Editing a nanobody against a ribonuclease P protein

The target, the ribonuclease P protein component from Chloroflexota: MHKKHRLRANADIERLRREGRSQAHPLLVILMLPNDREISRFGFAVGRRIGNAARRNQIKRRMREAVRHRLARQEVSSGWDVLLIARRPIAEASYQQVDEAIGLLLRRAKLVNEGLL

The starting nanobody, numbered sequentially rather than by an antibody scheme: QVQLVESGGGLVQAGGSLRLSCTASGRTFSIKTMAWFRQAPGKERDRVSAIYPGLDMTWYHDSVKGRFTISRDNAKNTVYLQMNSLKPEDTAVYYCAASLRRGGVRVSNYDYWGQGTQVTVSS

The site on the target spans strand residues R21, M32 to P34 and W80, loop residues N35 to E38, S77 to G79 and K110, and helix residues R15, E19 and A109. Every structure and outcome here is a computational prediction, not a measurement. The starting nanobody, our initial lead, cannot be placed reliably on the target. Edits always refer to binder residues.

Step 1. M57V/R101W, in CDR2 and CDR3, ranks lower than the start. A flexible methionine becomes short and branched, and a positive charge becomes a bulky aromatic. Neither design docks convincingly, so contacts offer no explanation.

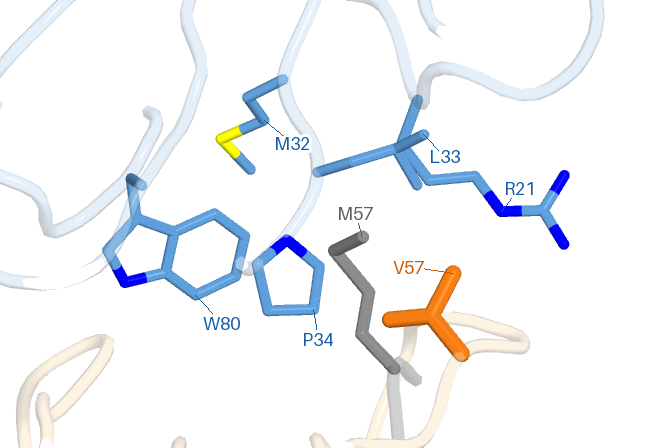
M57V near target R21, M32, L33, P34 and W80, with the old side chain gray, the new one orange and target residues blue. Throughout, dashed lines are the polar contacts of just the one model drawn; some don't hold up in repeat predictions, and the text doesn't count them.

Step 2. D56L/W59T is predicted to be harmful. CDR2 loses a negative charge and a large ring, but the binding mode stays uncertain and neither edit can be singled out.

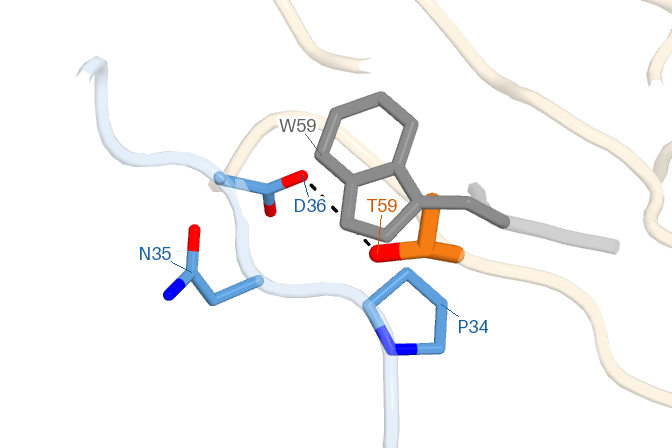
W59T beside target P34, N35 and D36.

Step 3. Y52N/D56E also ranks below the start. It trades a CDR2 aromatic for a small amide and lengthens an acid, again with no dependable complex to interpret.

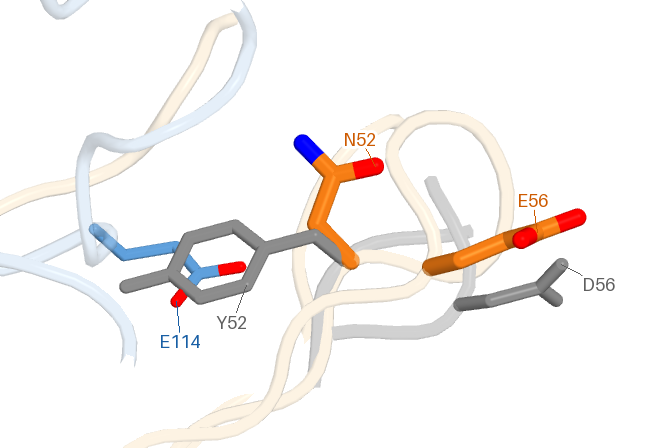
Y52N/D56E near target E114, with the old binder overlaid on the new pose.

Step 4. With L55T/G104L, the nanobody is expected to be a weaker binder. CDR2 becomes more polar and CDR3 gives up a flexible glycine, while the placement remains unresolved.

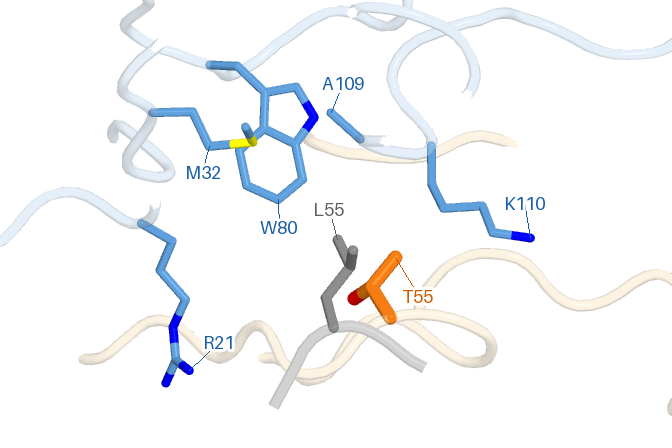
L55T among target R21, M32, W80, A109 and K110.

Step 5. R106G, in CDR3, ranks higher and becomes the current lead. A credible pose appears, with binder Y52 against target P34 and W80. G106 itself only grazes target E38, so the benefit probably comes from removing an obstructive side chain or letting the loop bend.

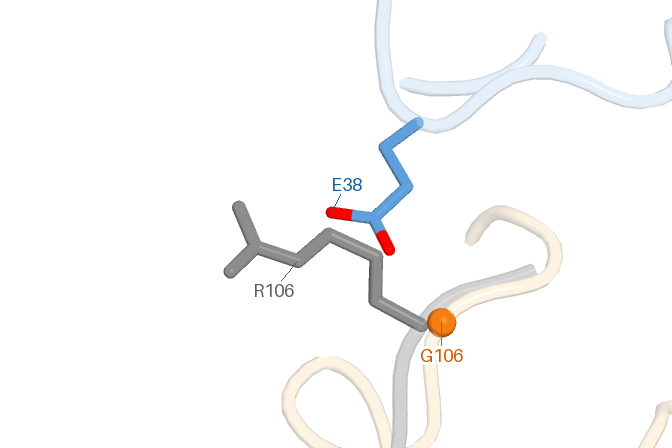
R106G next to target E38.

Step 6. Y52I/T58F, both in CDR2, ranks far lower than the current lead, and the pose becomes unreliable. Isoleucine lacks the flat ring that lay against target P34 and W80. Phenylalanine could also crowd a spot where binder T58 only brushed target P34, so either edit may be responsible.

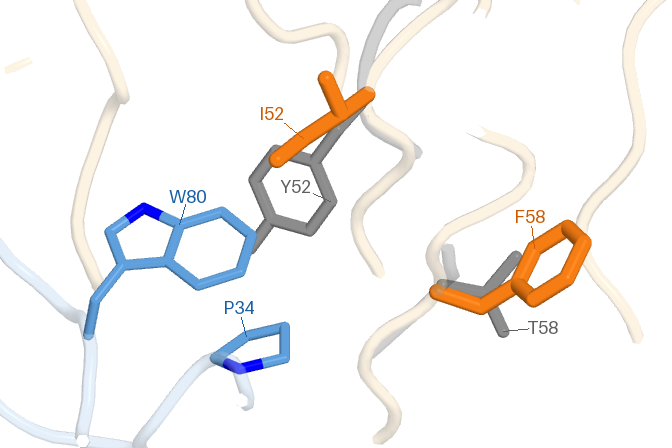
Y52I/T58F overlaid on the earlier design's pose, with target P34 and W80.

Step 7. Y52F/N109R is predicted to be helpful and is carried forward. F52 keeps the ring contact with target P34 and W80, suggesting the hydroxyl is dispensable. In CDR3, N109 only skimmed target E38 and S78, whereas the longer R109 hydrogen-bonds to S78. The backbones of binder V105 and G106 also gain hydrogen bonds to target E38. The two edits share the credit.

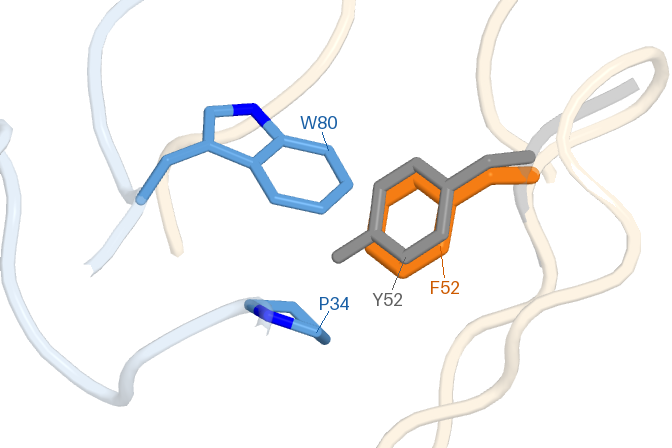
Y52F with target P34 and W80.

Step 8. G103K, in CDR3, ranks lower. The glycine lightly touched target S78, G79 and W80, while the lysine reaches only S78. Binder R47, in the framework, gains a hydrogen bond to the target's N35 backbone, but binder V105 loses its bond to target E38. The lysine seems to disturb this particular loop arrangement.

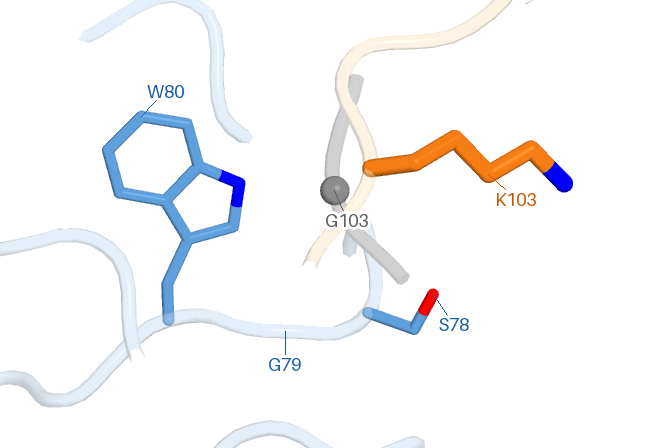
G103K alongside target S78, G79 and W80.

Step 9. F52P/T58S is expected to give a much weaker binder, and the model no longer settles on a pose. Proline removes the aromatic surface against target P34 and W80 and constrains the CDR2 backbone. That looks more disruptive than losing a methyl at the marginal position 58, though the edits are not tested apart.

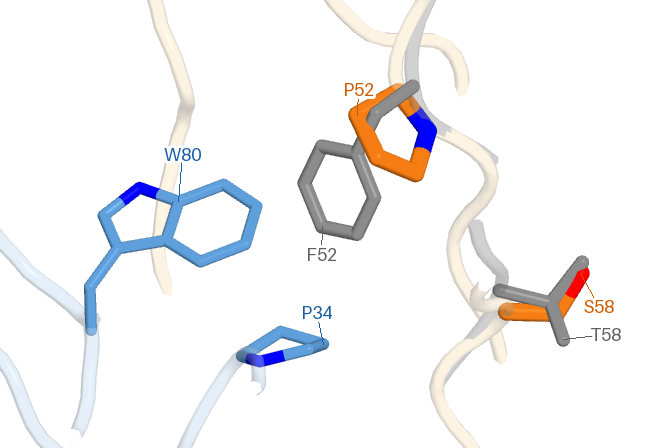
F52P/T58S overlaid on the earlier design's pose, with target P34 and W80.

Step 10. F52W/R102K ranks far lower, again without a trustworthy placement. Tryptophan may be too large for the space F52 fills by target P34 and W80. In CDR3, R102 rested against target W80 and K110 despite sharing the latter's charge, and lysine keeps that charge without the flat guanidinium group. This pair alone cannot tell us which change matters.

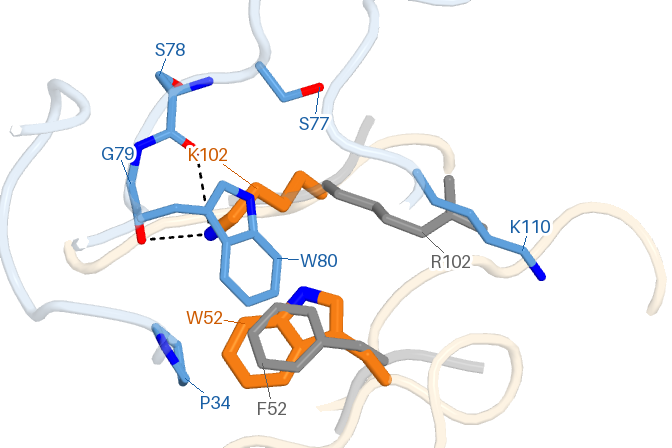
R102K/F52W with target P34, S77, S78, G79, W80 and K110.

Step 11. S108N/Y110F, in CDR3, ranks higher and takes over as the current lead. Neither old residue had a persistent target contact; now N108 just brushes target E38, and F110 still has none. The effect looks indirect, because the pose shifts. Binder R47 gains packing and a salt bridge with target D36, and the binder's Y60 backbone hydrogen-bonds to target R15. In exchange, binder M57, W59 and V105 lose their links to target M32, D36 and E38, respectively.

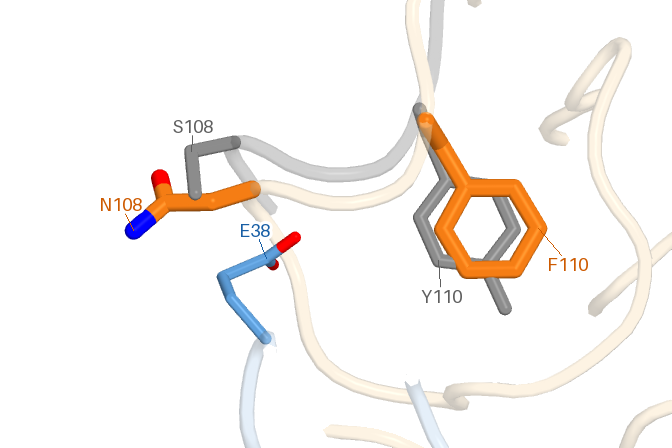
S108N/Y110F near target E38, with the old binder overlaid on the new pose.

Step 12. L55A/R101K is predicted to be very harmful. Binder L55 nestled against target W80 and K110, whereas alanine only grazes target R21. Binder R101 formed a salt bridge with target E38, which the shorter lysine does not maintain. Losing both a hydrophobic contact and an ion pair plausibly explains the drop.

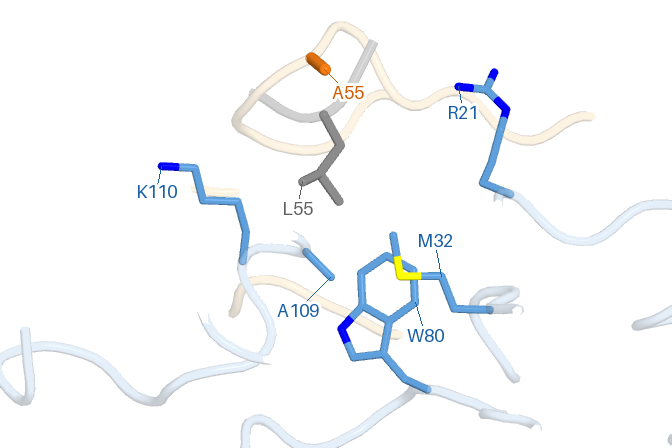
L55A among target R21, M32, W80, A109 and K110.

Step 13. R102K on its own ranks about the same, and the current lead stays. The arginine sat close to the like charge of target K110, while the lysine hydrogen-bonds to that residue's backbone. Offsetting this, binder R47 loses its packing with target D36, and binder Y60 its bond to target R15. This points to F52W as the likelier problem in step 10, although the background has since changed.

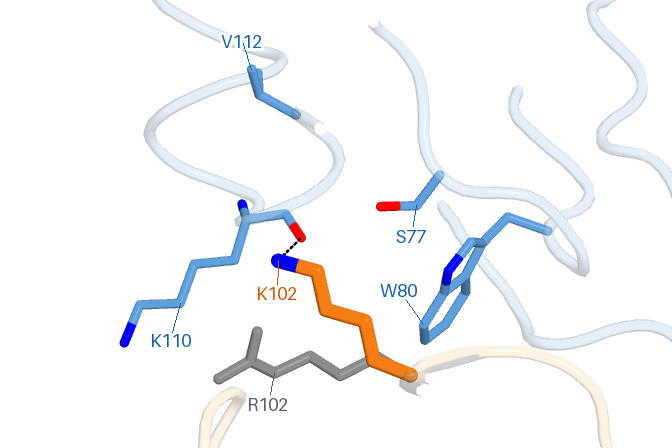
R102K with target S77, W80, K110 and V112.

Step 14. G103N/V105S, in CDR3, is expected to make a weaker binder. N103 touches target S78 and W80 only lightly, much as glycine did. Binder V105 lay against target P34 and D36 and made a backbone-to-backbone hydrogen bond with N35. Serine instead bonds to the target's R37 backbone and contacts E38. These polar contacts apparently do not replace the valine's fit, though N103 may contribute too.

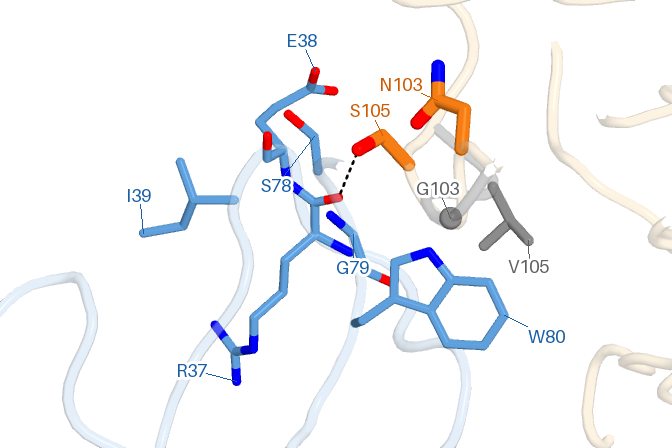
V105S/G103N with target R37, E38, I39, S78, G79 and W80, the old binder overlaid on the new pose.

Step 15. G104N/V105L ranks lower. Binder G104 made a backbone hydrogen bond with target G79, which asparagine exchanges for packing and hydrogen bonds with target E38 and S78. L105 merely skims target N35, giving up the valine's contacts, and binder D62 loses a salt bridge with target R15. The new bonds may come at the price of pulling the loop out of register.

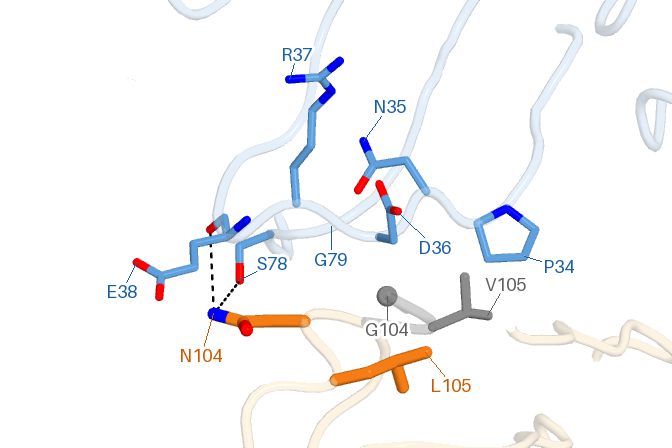
G104N/V105L with target P34 to E38, S78 and G79.

Step 16. S99G/G103K, in CDR3, ranks higher and becomes the current lead. Position 99 has no lasting target contact before or after, and K103 keeps glycine's light touch on target S78, G79 and W80. The binder's R102 backbone gains a hydrogen bond to target W80, while binder M57, Y60 and R101 lose their links to target P34, R15 and E38, respectively. G103K alone ranked lower in step 8, so G99 or the edits from step 11 may help the loop accommodate it.

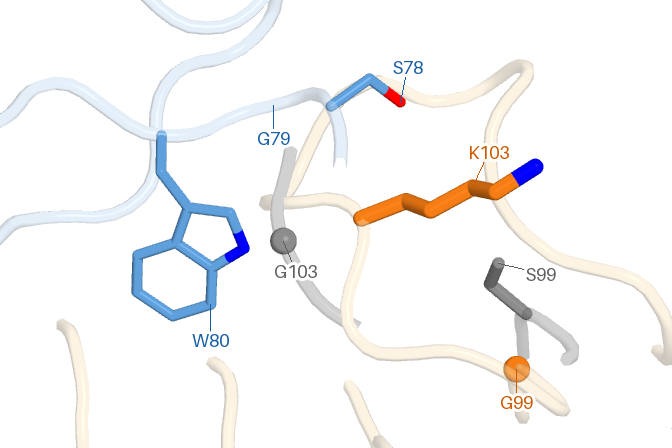
G103K/S99G with target S78, G79 and W80.

Step 17. With L55F/R101M, the design is expected to be a far weaker binder. L55 fitted against target R21, W80, A109 and K110, and its backbone hydrogen-bonded to R21. Phenylalanine adds target M32 but loses A109 and that bond, suggesting a poorer fit. Position 101 makes no stable contact either way, though losing its charge could still matter.

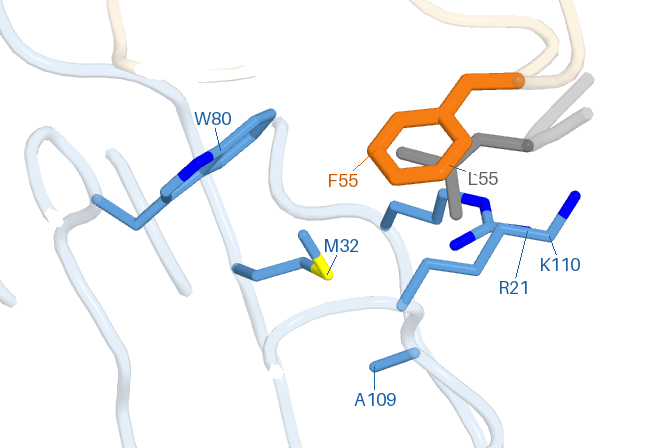
L55F among target R21, M32, W80, A109 and K110.

Step 18. R101Y/V105T ranks far lower. Position 101 again stays clear of the target, but the pose shifts. T105 abandons target P34, N35 and D36 and only brushes S77 and S78. The salt bridges from binder R47 to target D36 and binder D62 to target R15 disappear. Threonine has valine's shape, so its polarity may be the problem, but R101Y could share the blame.

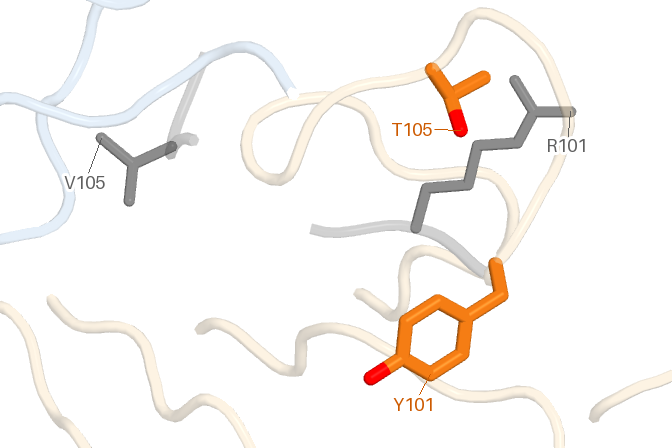
V105T/R101Y with the old binder overlaid on the new pose and no target residue close enough to draw.

The best design comes from step 16 and carries Y52F/S99G/G103K/R106G/S108N/N109R/Y110F. It ranks far higher than the start and has a confidently predicted interface.

Its sequence: QVQLVESGGGLVQAGGSLRLSCTASGRTFSIKTMAWFRQAPGKERDRVSAIFPGLDMTWYHDSVKGRFTISRDNAKNTVYLQMNSLKPEDTAVYYCAAGLRRKGVGVNRFDYWGQGTQVTVSS

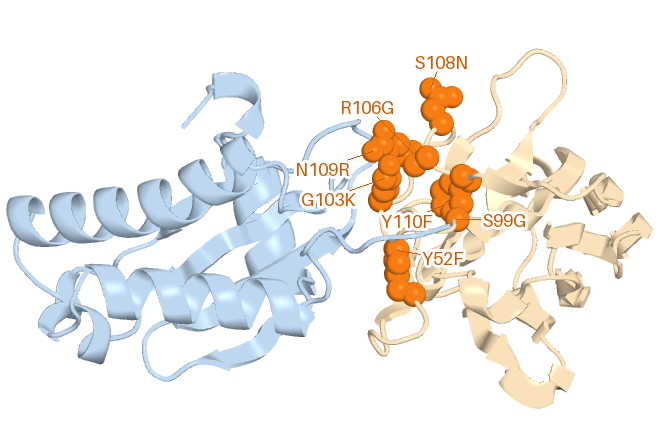
The final complex, with the target pale blue, the binder pale orange and side chains that differ from the start as orange spheres.

So what does this target want? The predictions favor hydrophobic cover over its P34 and W80 patch: a single aromatic ring at binder position 52, leucine at 55, and support from M57 and W59. In CDR3, they favor valine at 105 against target P34 and D36, with glycines at 104 and 106. Backbone hydrogen bonds from binder L55, R102 and V105 to target R21, W80 and N35 appear to hold the loops in place. Around this core, binder R109 bonds to target S78, and framework residues R47, D62 and K65 form salt bridges with target D36, R15 and E19, respectively.

Binder position 102 tolerates arginine or lysine, while lysine at 103 depends on its context. The predictions argue against restoring R106, putting a nonaromatic or larger residue at 52, resizing L55, or making V105 larger or polar. R101 is also worth keeping despite its lack of a final contact, since every variant replacing it ranks lower. Apart from position 106, these cautions rest on paired edits, so they are inferences about the individual positions.